The starting design is a nanobody, a single antibody domain, that sits against one face of its target, a DUF559 domain-containing protein from a candidate bacterial phylum. In both chains, residues are numbered sequentially along the sequence shown.

Target sequence: MYHRIITNANDGHKCDSISEAIIDNWLSKNKIPHERNKSYPNSKHLADWILPEKNIFVEYFGLARDSKRYDETIKLKRNICRKSGIKLIEIYPENVYPVLSLDKILKRA

Starting nanobody: DVQLVESGGGLVNPGGSLRLSCAASGRTFSKYNYGWFRQAPGKEREFVVAILEFDLEVDAVSLEGRFTISRDNAKNTVYLQINSLRPEDTAVYYCASISMRYFLRVGIPGAYEYWGQGTLVTVSS

Folding the sequences together gives this model.
């Protein structure tokens, strides 16, 4: 019944989910420079977005609380940012649906 | 309530292009997301494409990017551009609206609240 779908952000960034694509389009509409899939310092982990002019990493943790391994990766990313002096902005499913509420999280960035 | 009226269907040659329109009337055009579905004779209604907030397009993988959705908020109208038409694209095309709270379900017909009557597209063989 549910067909497989494709969604790409309007700026051409490939996104893994509708939630990531809508966040990417929010950033573009608000004219916030952003890059996708940049590496964390000294790590193979990738950030969903970096806001390069402010040295801020932004993550959509869509699977938070779904597995211990995923949640440990969240903790790891937090620790890397803390040690490196990088601000990490964390976005969760409840910030995206049912009502998109990104203003409080991202405009303070 | 939202009323949706599709137009622009007709007979087209293979390889051609066609633009369908969906005029939305009623309460609030901007409070909904919109999708296009199609139904060929003897088949189930299938998802084609949807447009979400910030003009995010969501496409059915099987249609290989030949379908593009857009909207004109000033005219309360949603458009479907169909390119490289093939005989298998022959179907009744439906415009539908879905509450923004269900945007993760835009590929699922049952999630859509309001439907147009449909417009027939026939691609000659």
């Amino acid at each position: 019944m549910y067909h497989r779908i494709i969604t790409n952000a309007n700026d051409g960034h490939k996104c893994d989910s509708i939630s990531e694509a809508i966040i990417d389009n929010w950033l573009s509409k608000n004219k916030i420079p952003h890059e996708r899939n940049k590496s964390y310092p000294n790590s193979k982990h990738l950030a969903d977005w970096i806001l390069p002019e402010k040295n801020i990493f932004v993550e959509y943790f869509g699977l938070a609380r779904d597995s211990k391994r995923y949640d440990e990766t969240i903790k790891l990313k937090r620790n890397i940012c803390r040690k490196s002096g990088i601000k990490l902005i964390e976005i969760y499913p409840e910030n995206v649906y049912p009502v998109l509420s990104l203003d409080k999280i991202l405009k303070r960035a | 309530d939202v009323q949706l009226v599709e137009s622009g269907g007709g007979l087209v040659n293979p390889g051609g292009s066609l633009r369908l329109s969906c005029a939305a009337s009623g309460r609030t055009f901007s409070k909904y997301n919109y999708g296009w579905f199609r139904q060929a004779p003897g088949k189930e209604r299938e998802f084609v494409v949807a447009i979400l907030e910030f003009d995010l397009e969501v496409d059915a993988v099987s249609l290989e990017g030949r379908f593009t959705i857009s909207r004109d908020n000033a005219k309360n109208t949603v458009y479907l551009q169909i390119n490289s038409l093939r005989p298998e694209d022959t179907a009744v095309y439906y415009c539908a609206s879905i509450s923004m709270r269900y945007f993760l379900r835009v590929g699922i017909p049952g999630a859509y609240e309001y439907w147009g009557q449909g417009t027939l597209v026939t691609v000659s063989s």

The nanobody used its second and third binding loops, CDR2 and CDR3, with help from the neighboring framework. In CDR2, Phe54 lay against the target's Ile22, Asn25, Trp26, Lys29 and Leu100, while Leu56 covered the target's Ala21 and Ile22. Further along, Asp59 and Val61 paired backbone to backbone with the target's Ile6 and Arg4, like neighboring strands. In CDR3, Phe103 sat among the target's Ile18, Ile22, Val96 and Tyr97, with Leu104 beside it on Ile18 and Tyr97. The site is therefore largely greasy, with a few polar points at its edges.

Everything here, structures and outcomes alike, was computed by a prediction model rather than measured, and real binding may differ. Each candidate below altered the parent, meaning the best design so far. A candidate predicted to do better became the new parent; otherwise the parent stood.

Following Phe54 to Trp and Asp59 to Ala, both in CDR2, the complex with the target was predicted to be far less stable. In the parent, Phe54 filled a greasy patch and its backbone hydrogen-bonded to the target's Asn25, while Asp59 held the strand pairing with Ile6. The model found no reliable placement for the variant, so its new contacts cannot be read. Tryptophan's extra bulk may not have fitted, but the two changes were not separated.

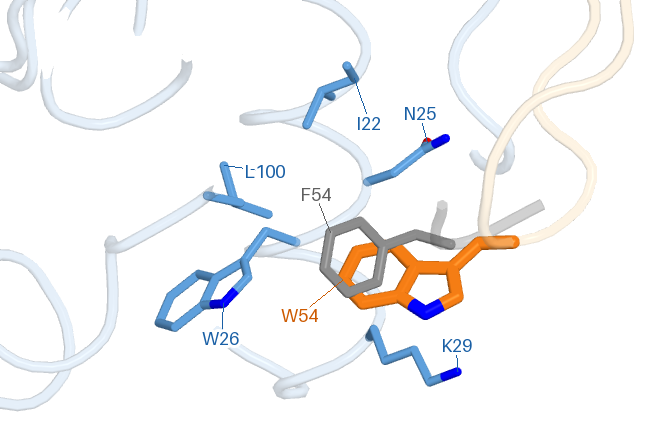
Phe54 to Trp, with the old side chain gray, the new one orange, and the target's Ile22, Asn25, Trp26, Lys29 and Leu100 blue. The close-ups each come from a single predicted structure, whose polar contacts are dashed; the text goes by what most predictions agree on, which may be fewer bonds.

Scored: Phe54 to Trp with Gly107 to Asp in CDR3. Predicted verdict: a large loss. Gly107 had made only slight contact with the target's Met1 and Tyr2, whereas Phe54 was central to the interface. Again the variant's position was left uncertain. The larger tryptophan is a plausible culprit, though a charged side chain replacing glycine could also have hurt.

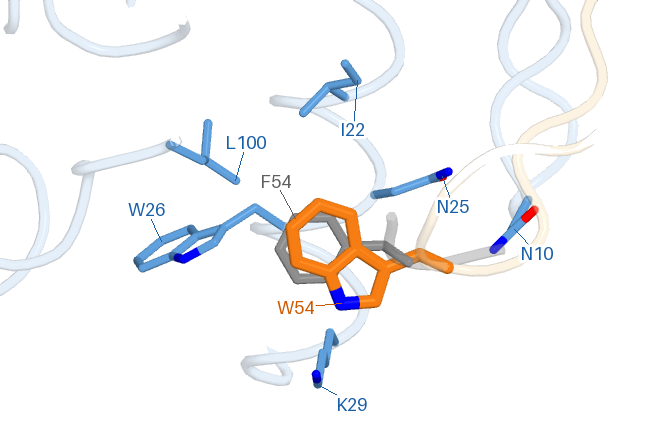
Phe54 to Trp, beside the target's Asn10, Ile22, Asn25, Trp26, Lys29 and Leu100.

Within the binder, Glu53 to Val, Leu56 to Trp and Leu104 to Phe together greatly decreased the predicted affinity for the target. Glu53, in CDR2, had only grazed the target's Ile22 and Leu100. Leu56 covered Ala21 and Ile22, and Leu104, in CDR3, rested on Ile18 and Tyr97. Two of the three replacements were larger and aromatic, so crowding is a reasonable inference, but the model gave no dependable view of how they sat.

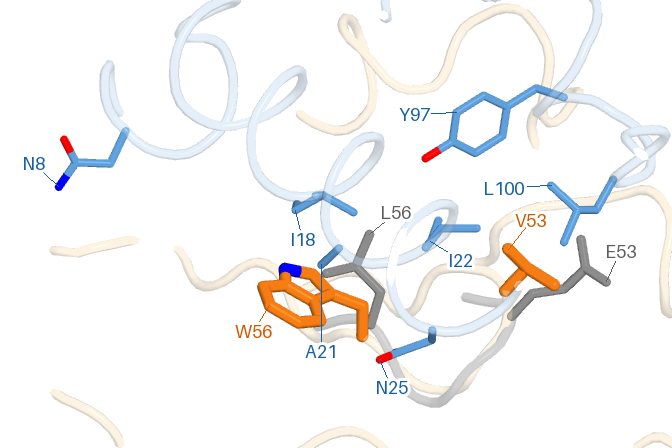
Leu56 to Trp and Glu53 to Val, near the target's Asn8, Ile18, Ala21, Ile22, Asn25, Tyr97 and Leu100.

With Leu52 to Ser and Asp55 to Leu introduced into CDR2, binding to the target was predicted to weaken greatly. Leu52 had brushed the target's Ile18, and the backbone of Asp55 had hydrogen-bonded to the target's Asn10. The pair swapped a greasy residue for a polar one and a polar residue for a greasy one, which may have suited neither spot. No trustworthy contacts were available to test that idea.

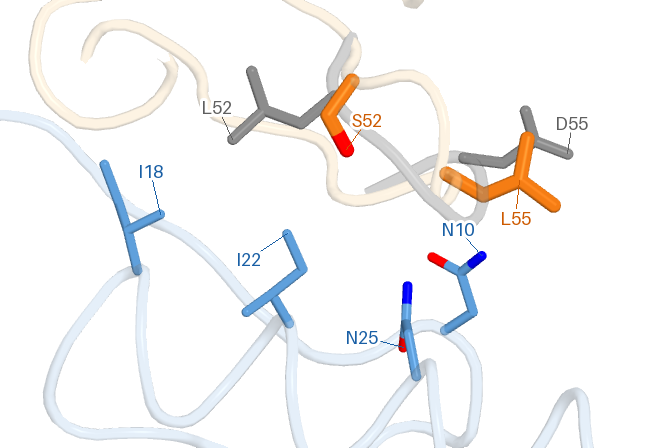
Asp55 to Leu and Leu52 to Ser, laid onto the earlier design's pose, near the target's Asn10, Ile18, Ile22 and Asn25.

In terms of binding, Glu53 to Gly, Leu56 to Phe and Ile108 to Met were predicted to be a long step backward from the parent. Leu56 had the firmest role of the three, against the target's Ala21 and Ile22; Ile108, in CDR3, had touched the target's Tyr2. The larger ring at position 56 may have been hard to seat, but the variant's placement was unclear and blame cannot be assigned to one change.

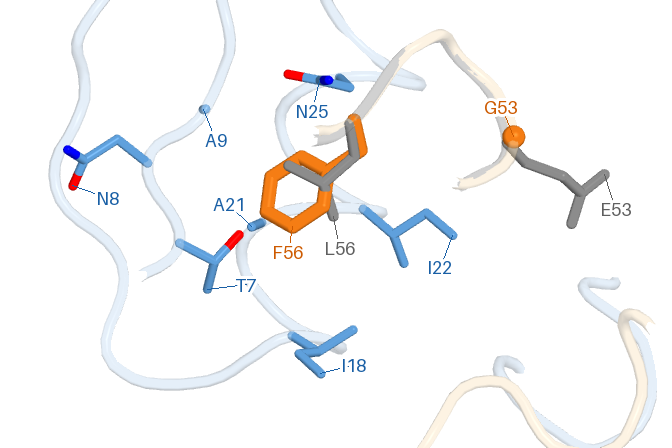
Leu56 to Phe and Glu53 to Gly, laid onto the earlier design's pose, near the target's Thr7, Asn8, Ala9, Ile18, Ala21, Ile22 and Asn25.

Relative to the parent, Leu104 to Thr and Gly107 to Val, both in CDR3, made the predicted interaction with the target weaker, though not drastically so. Leu104 had lain on the target's Ile18 and Tyr97. Threonine is smaller and more polar, so it probably offered less greasy surface there. The model did not settle the variant's contacts, and valine at position 107 may have contributed.

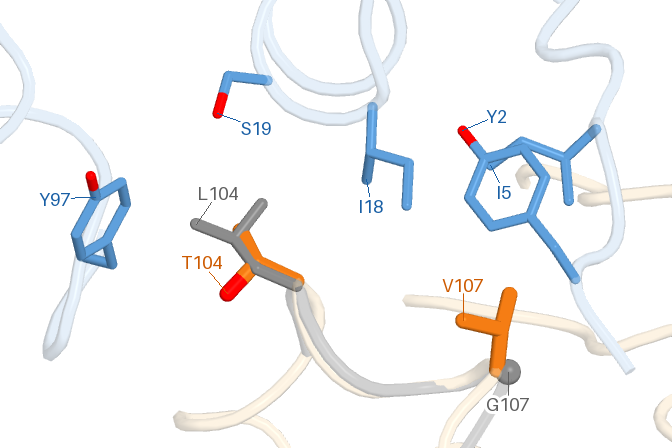
Leu104 to Thr and Gly107 to Val, near the target's Tyr2, Ile5, Ile18, Ser19 and Tyr97.

Following Asp55 to Glu and Asp59 to Pro in CDR2, the complex with the target was predicted to be less stable, a plain loss rather than a large one. Glutamate keeps aspartate's charge but is longer. Proline lacks the backbone N–H of other residues, which may have disturbed the pairing that Asp59 made with the target's Ile6. That remains an inference, since the variant could not be placed with any certainty.

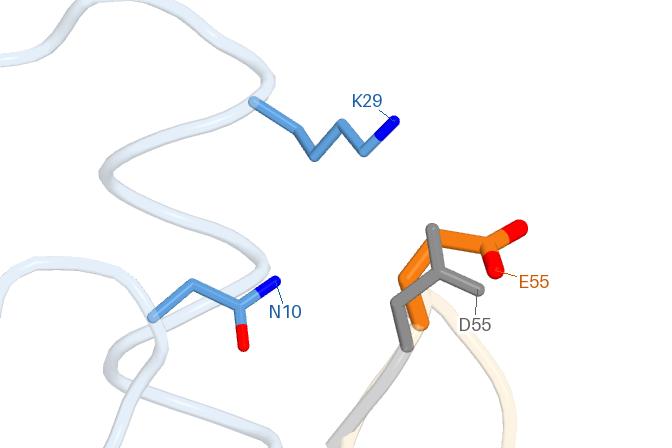
Asp55 to Glu, beside the target's Asn10 and Lys29.

Scored: Leu56 to Pro and Asp59 to Glu in CDR2, with Phe103 to Arg in CDR3. Predicted verdict: a large loss. Phe103 had been surrounded by the target's Ile18, Ile22, Val96 and Tyr97. A positively charged arginine is a likely poor match for such a greasy pocket. Still, the other two changes also fell on contact residues, and no firm new interface was predicted.

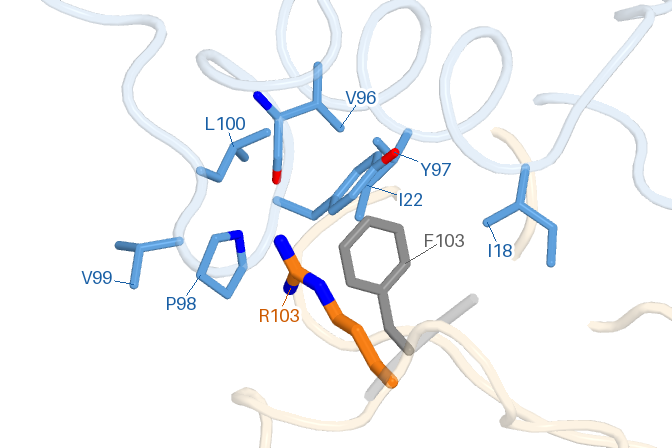
Phe103 to Arg, laid onto the earlier design's pose, near the target's Ile18, Ile22, Val96, Tyr97, Pro98, Val99 and Leu100.

Within the binder, Phe54 to Trp and Asp55 to Thr, neighbors in CDR2, greatly decreased the predicted affinity for the target. They replaced the aromatic anchor over the target's Ile22 and Trp26 along with the residue whose backbone met Asn10. As before, the bulk of tryptophan may have been unwelcome. The effect of threonine could not be told apart from it, and the model was unsure where either side chain went.

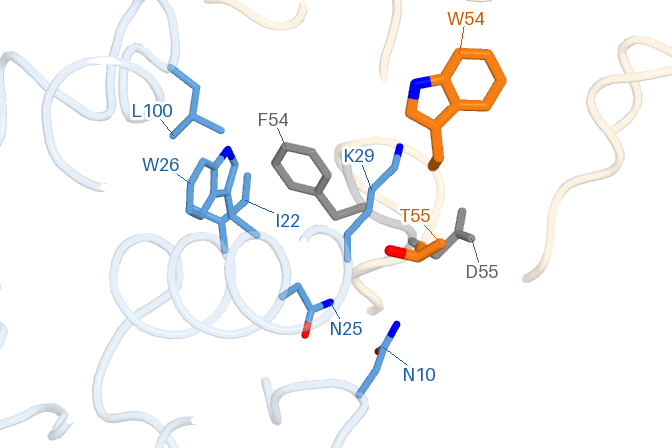
Phe54 to Trp and Asp55 to Thr, laid onto the earlier design's pose, near the target's Asn10, Ile22, Asn25, Trp26, Lys29 and Leu100.

With Leu56 to Tyr, Leu104 to Phe and Gly107 to Val introduced into the binder, binding to the target was predicted to weaken greatly. All three side chains became larger. Leu56 and Leu104 both contacted the target directly, so crowding may again explain the result, although the uncertain placement does not show which position mattered.

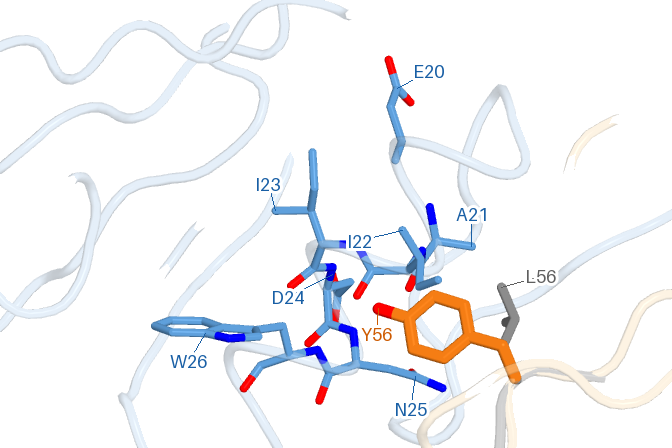
Leu56 to Tyr, laid onto the earlier design's pose, near the target's Glu20, Ala21, Ile22, Ile23, Asp24, Asn25 and Trp26.

In terms of binding, Leu56 to Ile and Gly107 to Ser were predicted to be far behind the parent. Isoleucine is as greasy as leucine and the same size, differing only in where it branches. Serine is a small addition at a position that had made little contact. The old contacts do not explain so large a drop, and the model offered no clear new ones.

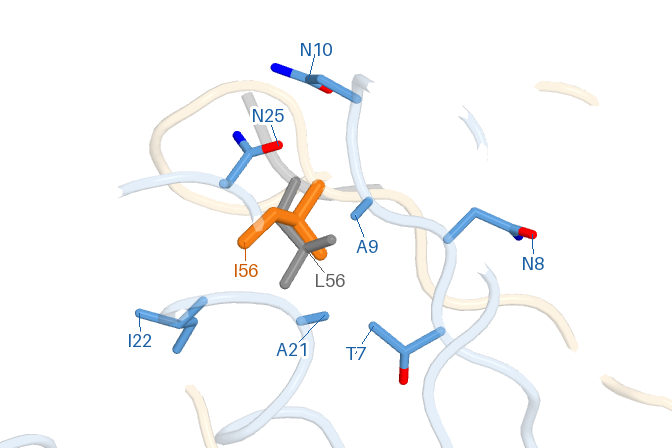
Leu56 to Ile, near the target's Thr7, Asn8, Ala9, Asn10, Ala21, Ile22 and Asn25.

Relative to the parent, Lys31 to Asp in CDR1 and Val58 to Ile in CDR2 made the predicted interaction with the target stronger. Position 31 had no steady contact before or after, so its share is unknown. Val58 had touched the target's Ile5 and Ile18; Ile58 kept only Ile5. Elsewhere, Asp59 gained contact with Ile6 and the backbone of Arg101 bonded to Tyr97, while the backbone bond from Glu57 to Thr7 disappeared. The slightly larger greasy side chain may suit this patch. Both changes were carried forward.

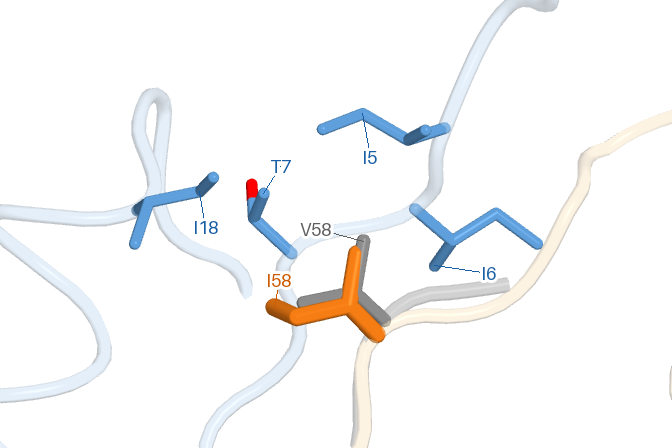
Val58 to Ile, near the target's Ile5, Ile6, Thr7 and Ile18.

Following Leu56 to Met, Ile58 back to Val and Arg101 to Glu, the complex with the target was predicted to be far less stable. In the new parent, Leu56 also reached the target's Asn25, and Arg101 lay on Pro98 as well as bonding through its backbone to Tyr97. The arginine change reversed a charge, and the reversion shortened a greasy side chain. Any of the three may have mattered, as the variant's placement was unresolved.

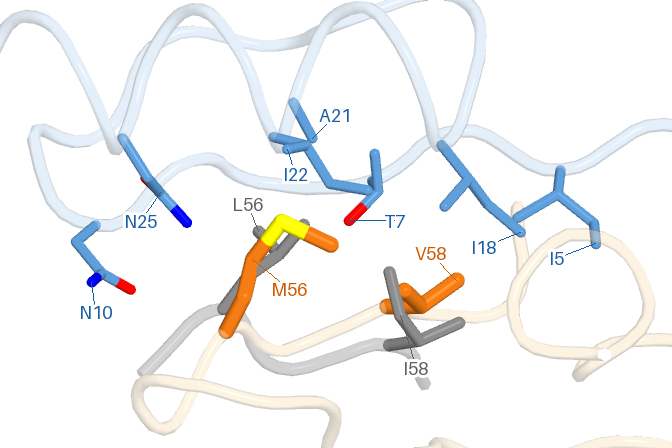
Leu56 to Met and Ile58 to Val, near the target's Ile5, Thr7, Asn10, Ile18, Ala21, Ile22 and Asn25.

Scored: Leu56 to Val and Ile58 to Val, both in CDR2. Predicted verdict: a large loss. Each change trimmed a greasy side chain, one over the target's Ala21, Ile22 and Asn25, the other over Ile5. Less greasy cover is a fair inference, though no dependable contacts were predicted and the two were not tried apart.

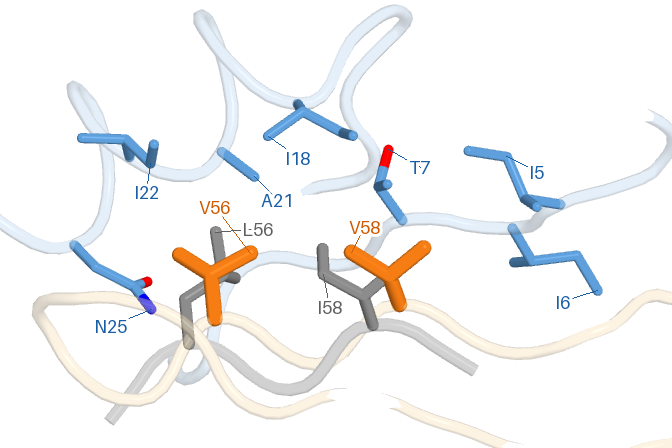
Leu56 to Val and Ile58 to Val, near the target's Ile5, Ile6, Thr7, Ile18, Ala21, Ile22 and Asn25.

Within the binder, Leu52 to Tyr, Asp59 to Gln and Arg101 to Tyr greatly decreased the predicted affinity for the target. Here the contacts were readable. Tyr52 now lay on the target's Ile18, and Gln59 kept its backbone pairing with Ile6 but lost the side-chain contact. Tyr101 stayed on Pro98 without the backbone bond to Tyr97. The backbone of Phe54 gained a bond to Asn10, while Leu56 lost Asn25 and Leu104 lost Ile18. The lost contacts fit a decline, but hardly account for its size.

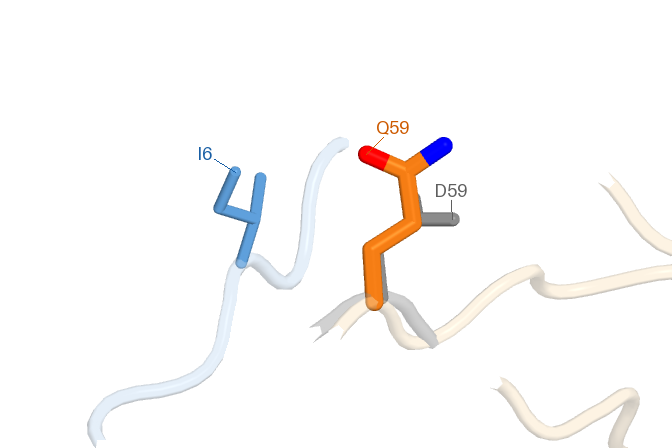
Asp59 to Gln, beside the target's Ile6.

With Glu53 to Ile and Asp55 to Asn introduced into CDR2, binding to the target was predicted to improve. Glu53 had only skimmed the target's Ile22 and Leu100, whereas Ile53 settled against Ile22, a greasy match that probably helped. Asn55 kept the backbone bond to Asn10 while shedding a negative charge. Some contacts were lost: Leu56 with Asn25, Asp59 with Ile6, and the backbone bond from Arg101 to Tyr97. The two changes joined the parent together, so neither can claim the gain alone.

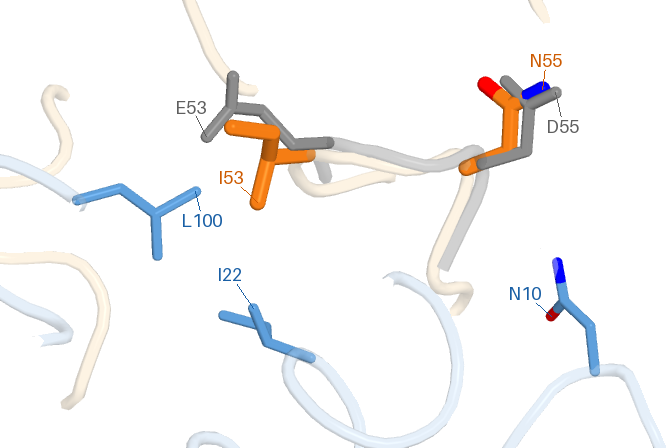
Asp55 to Asn and Glu53 to Ile, near the target's Asn10, Ile22 and Leu100.

In terms of binding, Met100 to Gln and Pro109 to Arg, both in CDR3, were predicted to be a long step backward from the parent. Met100 had lightly touched the target's Val96, Tyr97 and Pro98, and Gln100 had no steady contact. Position 109 touched nothing in either version, and Leu104 even regained Ile18. The more polar glutamine may have been a poorer neighbor for that greasy edge, but these modest shifts do not explain such a large loss.

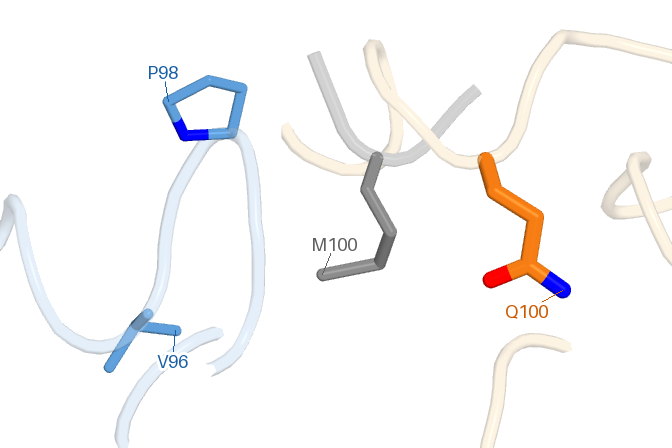
Met100 to Gln, beside the target's Val96 and Pro98.

Relative to the parent, Leu56 to Thr in CDR2, with Tyr102 to Asp and Glu113 to Asp in CDR3, made the predicted interaction with the target stronger. Thr56 still covered the target's Ala21 and Ile22 and added a hydrogen bond to Asn25, which leucine's side chain could not make. Ile58 gained contact with Thr7 and Ile18, and the backbone bond of Phe54 moved from Asn25 to Asn10. Positions 102 and 113 had no steady contact before or after, so their contribution is unclear. All three changes were kept.

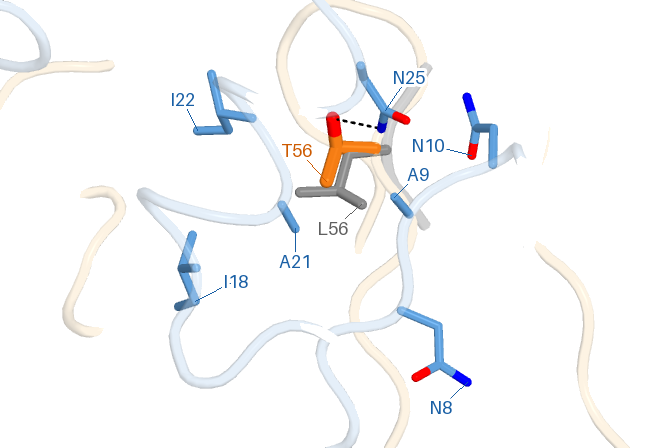
Leu56 to Thr, near the target's Asn8, Ala9, Asn10, Ile18, Ala21, Ile22 and Asn25.

This candidate was the overall best, predicted to bind far better than the starting design. It carries Lys31 to Asp, Glu53 to Ile, Asp55 to Asn, Leu56 to Thr, Val58 to Ile, Tyr102 to Asp and Glu113 to Asp.

Final nanobody: DVQLVESGGGLVNPGGSLRLSCAASGRTFSDYNYGWFRQAPGKEREFVVAILIFNTEIDAVSLEGRFTISRDNAKNTVYLQINSLRPEDTAVYYCASISMRDFLRVGIPGAYDYWGQGTLVTVSS

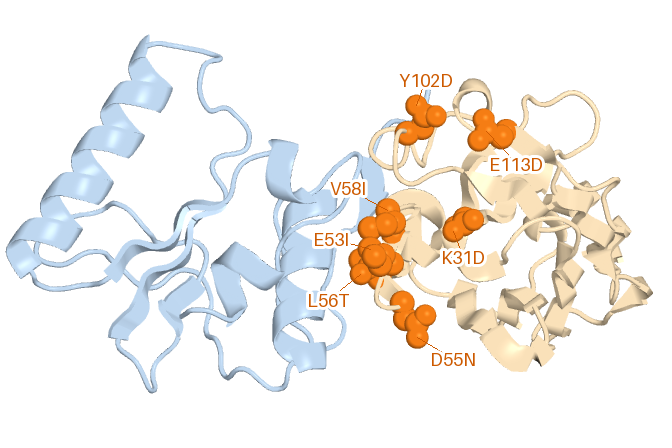
The whole final complex, with the target pale blue, the binder pale orange, and the side chains that differ from the start shown as orange spheres.

What does this target want from a binder? The predictions favor a greasy core with polar contacts placed around it. Phenylalanine at 54 and 103 supplies the aromatic part, covering the target's Ile22 from two loops. Tryptophan at 54 appeared only in candidates with large predicted losses, and arginine at 103 did no better, though always alongside other changes. Isoleucine at 53 and 58 adds greasy cover over Ile22 and Ile5. Valine at either position fell in losing combinations, so the longer side chain looks preferable without being proven so.

Position 56 favors a compact side chain that can also form a hydrogen bond: threonine covers Ala21 and Ile22 and reaches Asn25. Larger aromatics, proline and purely greasy replacements there all accompanied predicted losses. At 55, asparagine is favored, with its backbone meeting Asn10; leucine, glutamate and threonine all came in weaker candidates.

Asp59 and Val61 are best left to their strand pairing with Ile6 and Arg4, since every candidate that altered 59 was predicted to be weaker. In CDR3, the predictions favor keeping Leu104 against Tyr97, Arg101 against Pro98, and glycine at 107. Because changes always came in groups, these preferences are strong hints, not isolated effects, and single changes would be the natural way to test them.